The target is ribosomal-protein-S18p-alanine acetyltransferase from Gammaproteobacteria.

Target sequence: MNNPKTLSSLLIIDDQVLGYFVATHSPDSVDLLNICIHPEHQHQGLGTQLFDYLTQQLQALSLNTIFIEVRASNKSALLFYQKLGFNVIDSRKKYYSNGEDAKILRLQIR

Starting nanobody, numbered sequentially along the chain: EVQLVESGGGLVQPGGSLRLSCAASGFTLSFATMAWFRQAPGKEREGVSGIALFNGKTYYADSVKGRFTISSDNAKNTVYLQMNSLRPEDTAVYYCARSDIIILSALKESFYPYWGKGTLVTVSS

Backbone model:
Amino acid sequence: MNNPKTLSSLLIIDDQVLGYFVATHSPDSVDLLNICIHPEHQHQGLGTQLFDYLTQQLQALSLNTIFIEVRASNKSALLFYQKLGFNVIDSRKKYYSNGEDAKILRLQIR
Amino acid sequence: EVQLVESGGGLVQPGGSLRLSCAASGFTLSFATMAWFRQAPGKEREGVSGIALFNGKTYYADSVKGRFTISSDNAKNTVYLQMNSLRPEDTAVYYCARSDIIILSALKESFYPYWGKGTLVTVSS
Repeated sequence: MNNPKTLSSLLIIDDQVLGYFVATHSPDSVDLLNICIHPEHQHQGLGTQLFDYLTQQLQALSLNTIFIEVRASNKSALLFYQKLGFNVIDSRKKYYSNGEDAKILRLQIR
Repeated sequence: EVQLVESGGGLVQPGGSLRLSCAASGFTLSFATMAWFRQAPGKEREGVSGIALFNGKTYYADSVKGRFTISSDNAKNTVYLQMNSLRPEDTAVYYCARSDIIILSALKESFYPYWGKGTLVTVSS
């Protein structure tokens, strides 16, 4: 029986929660469900630091393939993930409840 | 089972030095945030120093900056606190603490769920 497991963390600076991620994984891949940095602290490299932490945990688990689903209109997230090395591999029409398409991105971290 | 064991405490004269050790078992340090806290007689426990091991970021309470240095040896699963220029006010039970989340500059007890039993440091003539 193949049950996904959850990986998550907070990012704490000066006693404040400034970011988090939530991911699930199976024996051979990872779905990044969300990664978020507090709006007032974006563009300071915190998202990259939080992602680096995630990838280190995944490497210790021998997991090297990450998928994420992003709204097609969310250009800032698409740019952020592409800067991290994700590539768009698919689009799914009318995936979200408002009828918006999803972009499916994949990263190999080895 | 997660265990944290402090050692290296003792009696030292003002101006002296001590090195505390925190030996960890039951987990690998590389994904932890580790910290030292202390509790002086009659006072609340306070944060001293911390280290986020995934990137090596260290942080210090203002009262110890320049005198104390936190470090780690991941091969030995051990975190250290080098304490120099000790003062009577540094007298306390020192505790090692661990968190499984990323803490880059916070010394609040609630972020650290795992604790050692402490080691006593006495700075006195």

All structures and binding effects here are predictions from modelled interfaces, not measurements.

## Candidate 1: F54M and I101M

With F54M and I101M in the nanobody, predicted binding is reduced. In the starting design, our template, Phe54 in CDR2 rests against the target's helical Tyr53 and Gln56, while Ile101 in CDR3 touches its strand residues Leu10 and Ile12. Flexible methionines may fit these surfaces less well, but the candidate has no reliable pose to check.

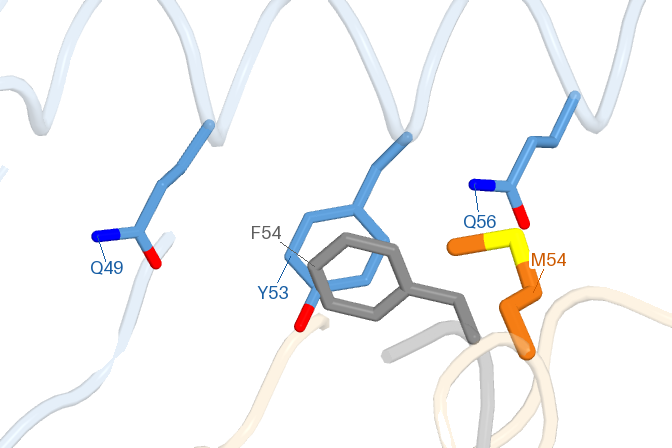
F54M near target Gln49, Tyr53 and Gln56, with the old side chain gray, the new one orange and target residues blue. Here and below, any dashes link polar atoms that lie close in one sampled model; the discussion ignores those that don't recur across predictions.

## Candidate 2: I102M and A106I

Pairing I102M with A106I is predicted to weaken binding. The template's Ile102 hydrogen-bonds through its backbone to target Ser9, Leu10 and Ile12, and nestles against Leu11, Leu50 and Tyr53. Binder Ala106 touches target Asp15. The new placement is uncertain, and either change could be responsible.

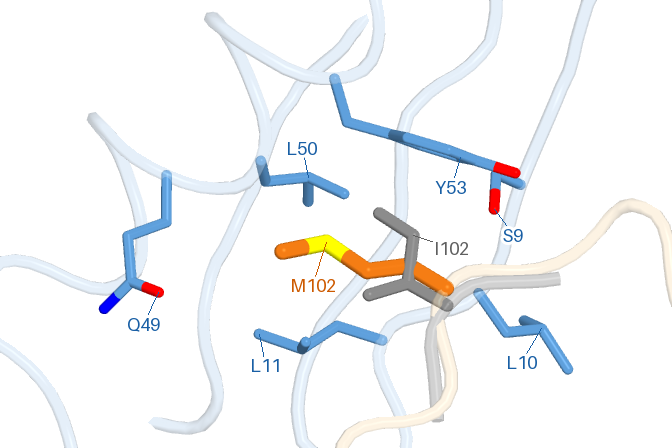
I102M beside target Ser9, Leu10, Leu11, Gln49, Leu50 and Tyr53.

## Candidate 3: F54Q

F54Q alone has a negative predicted effect. No dependable pose emerges, but glutamine presumably fails to make up for the ring's packing against target Tyr53 and Gln56.

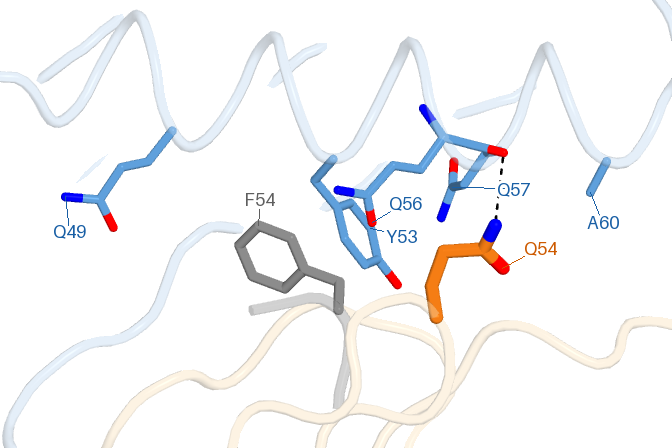
F54Q with target Gln49, Tyr53, Gln56, Gln57 and Ala60.

## Candidate 4: D100Y

D100Y reduces predicted binding. The template's Asp100, in CDR3, hydrogen-bonds to target Tyr53 through its backbone, which tyrosine could also do. That contact doesn't explain the loss, and the candidate's pose is unresolved.

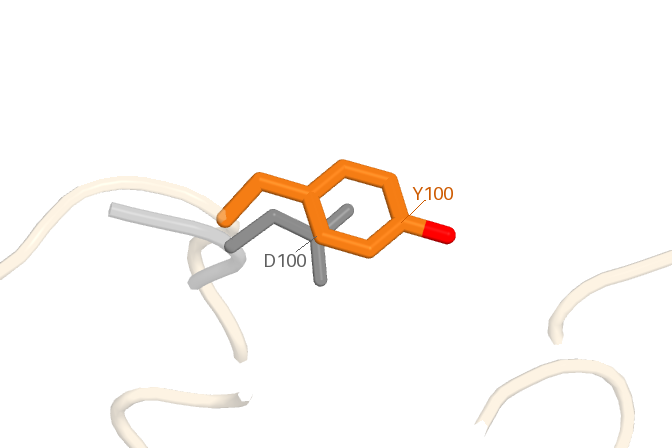
D100Y, with no target residue close enough to be drawn.

## Candidate 5: I103T and L104Y

I103T with L104Y is predicted to weaken binding greatly. The template's Ile103 lies on target Ile12, while Leu104 contacts Leu11 and Ile13 and pairs backbones with Ile12. Both changes bring hydroxyl groups to a greasy strand, a plausible mismatch, though the new contacts are unknown.

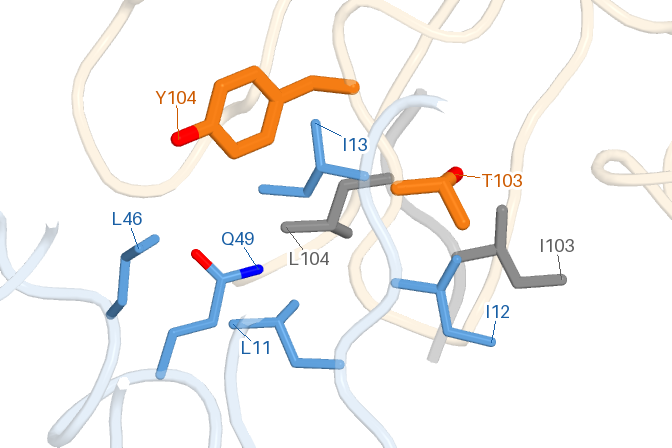
L104Y and I103T near target Leu11, Ile12, Ile13, Leu46 and Gln49.

## Candidate 6: I103Y and A106M

Predicted binding falls sharply with I103Y and A106M. Both enlarge CDR3 side chains, where the template meets target Ile12 and Asp15 respectively. Crowding is possible, but no trustworthy pose confirms it.

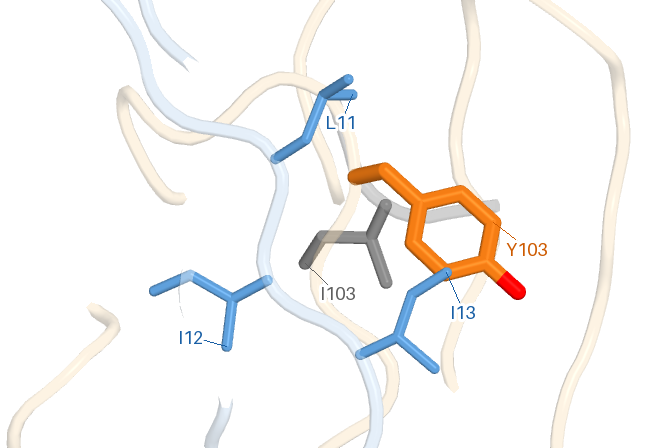
I103Y beside target Leu11, Ile12 and Ile13.

## Candidate 7: F54V and I103L

The predicted effect of F54V and I103L is strongly negative. Valine offers less surface to target Tyr53 and Gln56, and leucine moves the branch point of the side chain lying on target Ile12. Staying hydrophobic is apparently not enough, although the binding arrangement is unclear.

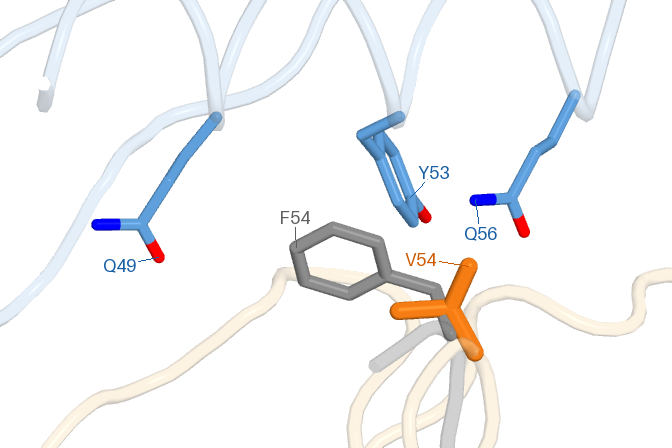
F54V laid onto the template's pose, near target Gln49, Tyr53 and Gln56.

## Candidate 8: F31W and F111V

F31W and F111V leave predicted binding much reduced. In CDR1, the template's Phe31 lies along target Gln56, Gln57 and Ala60, with a backbone hydrogen bond to Tyr53. Its Phe111, in CDR3, covers target Ile12 and Asp15. One ring grows and the other disappears, and without a credible pose neither can be singled out.

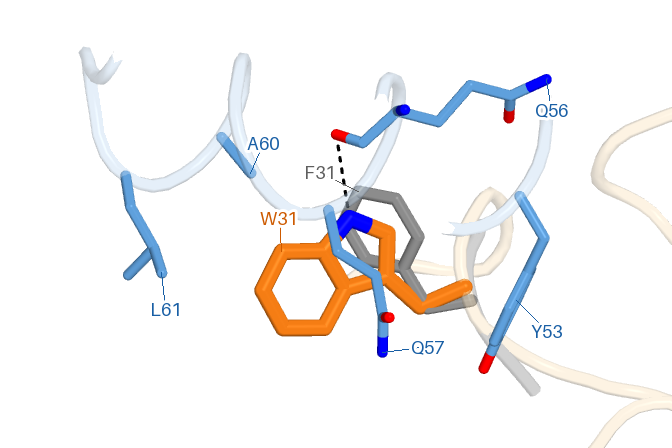
F31W with target Tyr53, Gln56, Gln57, Ala60 and Leu61.

## Candidate 9: F54H and L104V

Combining F54H and L104V is predicted to weaken binding considerably. Histidine brings a smaller, more polar ring to the target's helix, and valine may be too short to reach target Leu11 and Ile13 well. The model cannot place this candidate with confidence.

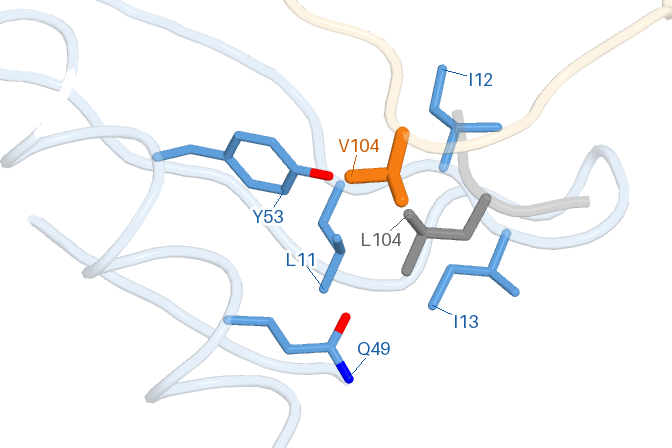
L104V near target Leu11, Ile12, Ile13, Gln49 and Tyr53.

## Candidate 10: F31H and F54R

With F31H and F54R, the predicted effect is heavily negative. Both phenylalanines flanking target Gln56 become polar, and one gains a charge. Lost packing could contribute, but the pose is too uncertain to tell.

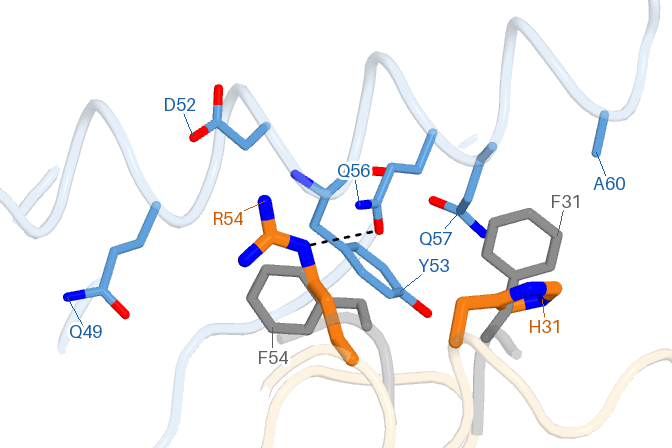
F54R and F31H along target Gln49, Asp52, Tyr53, Gln56, Gln57 and Ala60.

## Candidate 11: F54Y and S105R

F54Y plus S105R lowers predicted binding. Tyrosine keeps a ring at binder position 54, while arginine replaces a CDR3 serine that hydrogen-bonds to both the backbone and side chain of target Asp14. An opposite charge looks attractive, yet a long arginine may not reproduce that close fit. No clear pose settles the question.

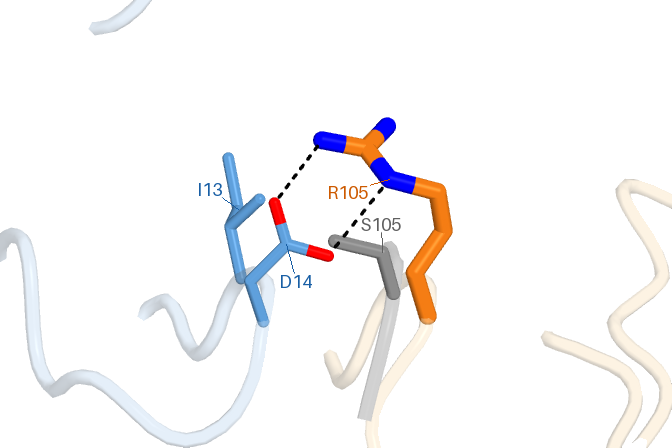
S105R beside target Ile13 and Asp14.

## Candidate 12: F54W and I102T

Under F54W and I102T, predicted binding drops steeply. Tryptophan adds bulk at the target's helix, and threonine puts a smaller, polar group where Ile102 meets target Leu11, Leu50 and Tyr53. Poorer hydrophobic packing is a reasonable guess, with no firm pose to support it.

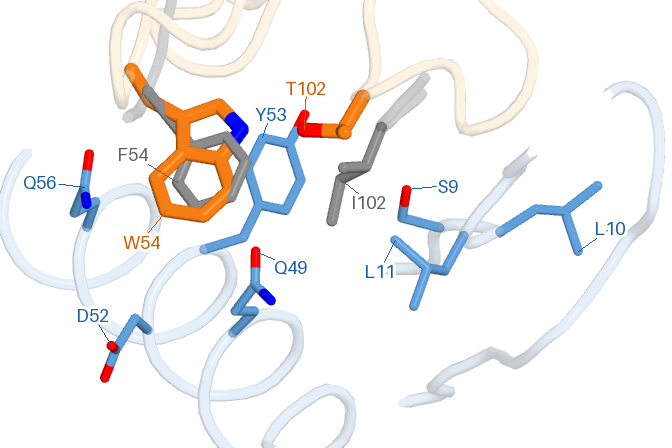
I102T and F54W laid onto the template's pose, near target Ser9, Leu10, Leu11, Gln49, Asp52, Tyr53 and Gln56.

## Candidate 13: I102L

I102L greatly improves predicted binding. Leucine keeps the backbone hydrogen bonds to target Ser9, Leu10 and Ile12 and still sits against Leu11, Leu50 and Tyr53. Further along CDR3, Ser105 gains a backbone bond with target Asp15. Moving the branch one carbon outward may suit the space between strand and helix, letting the loop settle. This becomes the template.

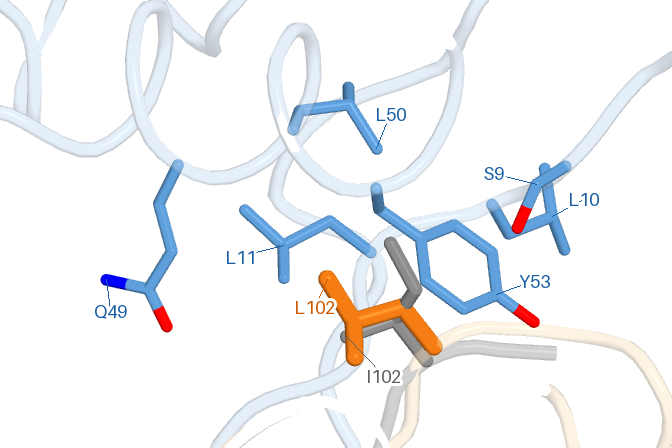
I102L among target Ser9, Leu10, Leu11, Gln49, Leu50 and Tyr53.

## Candidate 14: F54L and L104F

F54L and L104F together are predicted to weaken binding substantially. Both new side chains keep the template's contacts, now including target Asp52 at binder position 54, and both also reach target Gln49. Binder Phe31 adds packing on target Tyr53. However, binder Ser105, Leu107 and Lys108 all lose backbone hydrogen bonds to target Asp15, which probably outweighs the extra packing.

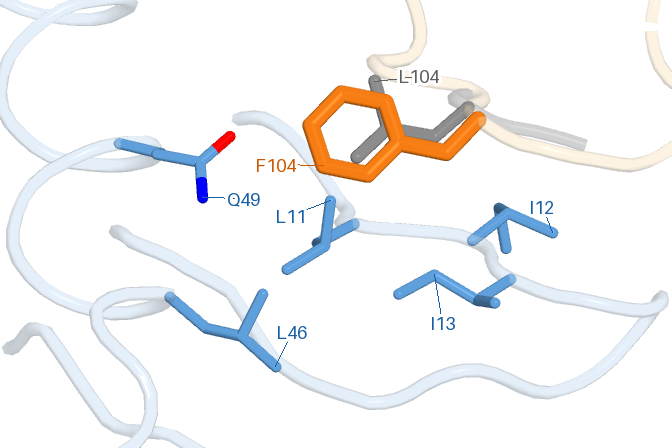
L104F near target Leu11, Ile12, Ile13, Leu46 and Gln49.

## Candidate 15: F31A and I101N

For F31A and I101N, the predicted effect is positive. Ala31 gives up the ring's packing on target Gln56, Gln57 and Ala60 but keeps the backbone bond to Tyr53. Binder Asn101 leaves target Ile12, stays against Leu10 and adds a hydrogen bond to its backbone. An amide suits a strand's exposed edge and may repay the lost packing, though the changes are not tested separately. Both enter the template.

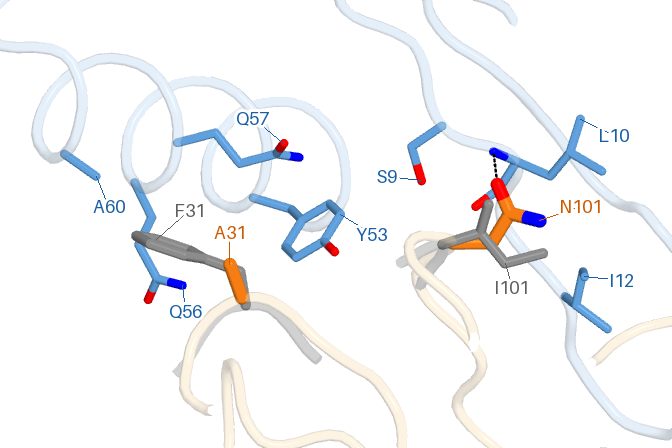
I101N and F31A with target Ser9, Leu10, Ile12, Tyr53, Gln56, Gln57 and Ala60.

## Candidate 16: F54N and L104I

Adding F54N and L104I is predicted to strengthen binding. Asn54 loses contact with target Asp52 but stays against Tyr53 and Gln56, now hydrogen-bonding to the latter. Binder Ile104 preserves leucine's contacts with target Leu11, Ile12 and Ile13.

CDR1 also engages more: Leu29 reaches target Leu61, Ala31 touches Tyr53, and Ala32 forms a backbone bond to it. The gain could come from the short amide, isoleucine's preference for strands or this closer seating. Both changes carry forward.

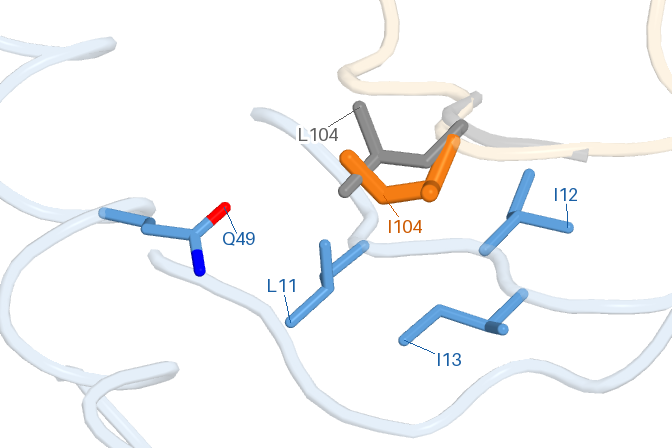
L104I beside target Leu11, Ile12, Ile13 and Gln49.

## Candidate 17: D100Y

On the updated template, D100Y sharply reduces predicted binding. Asp100 makes backbone hydrogen bonds to target Tyr53 and Gln57, whereas Tyr100 holds no consistent contact and the nanobody shifts. Binder Leu29 loses target Gln57 and Leu61, and Asn101 loses its backbone bond to Tyr53. As tyrosine loses on both templates, aspartate may help shape the loop.

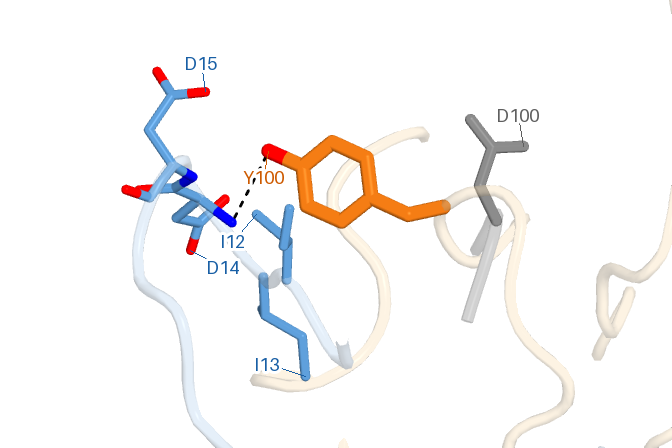
D100Y with the template laid onto the new pose, near target Ile12, Ile13, Asp14 and Asp15.

## What this target wants

The best design is candidate 16, carrying F31A, F54N, I101N, I102L and L104I. Its interface is confidently modelled, and its predicted binding is much improved over the start.

Final sequence: EVQLVESGGGLVQPGGSLRLSCAASGFTLSAATMAWFRQAPGKEREGVSGIALNNGKTYYADSVKGRFTISSDNAKNTVYLQMNSLRPEDTAVYYCARSDNLIISALKESFYPYWGKGTLVTVSS

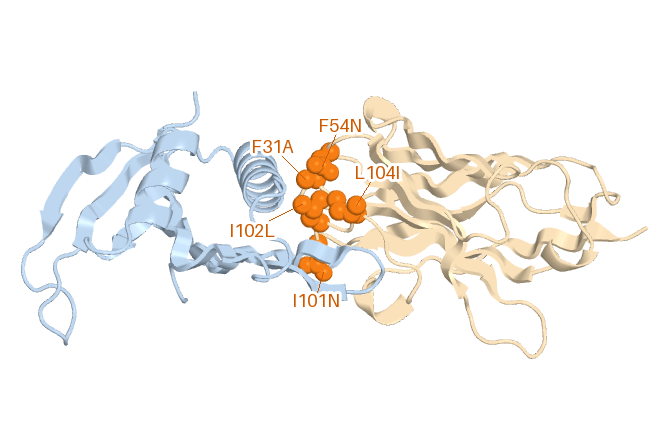
The final complex, with the target pale blue, the binder pale orange and side chains that differ from the start as orange spheres.

The predictions favor a CDR3 that pairs its backbone with the target's Ser9 to Asp15 stretch and presents aliphatic side chains to it. Leucine at binder position 102, between strand and helix, is the one gain traced to a single change. Ile103 and Phe111 cover target Ile12, and Ile104 meets Leu11 and Ile13. On either side, short polar residues supply hydrogen bonds: Asn101 to target Leu10, and Ser105 to Asp14 and Asp15.

Against the target's helix, the favored binder has Leu29 for packing, a small Ala31, Asn54 bonding to target Gln56, and Asp100 retained. Ala31, Asn54, Asn101 and Ile104 each arrive as half of a pair, so their individual value is uncertain.

The predictions argue against tyrosine at binder position 100 and, in the starting design, glutamine at 54. More tentatively, they disfavor aromatic rings at 103 or 104, larger residues at 105 or 106, and extra packing that costs the backbone bonds to target Asp15.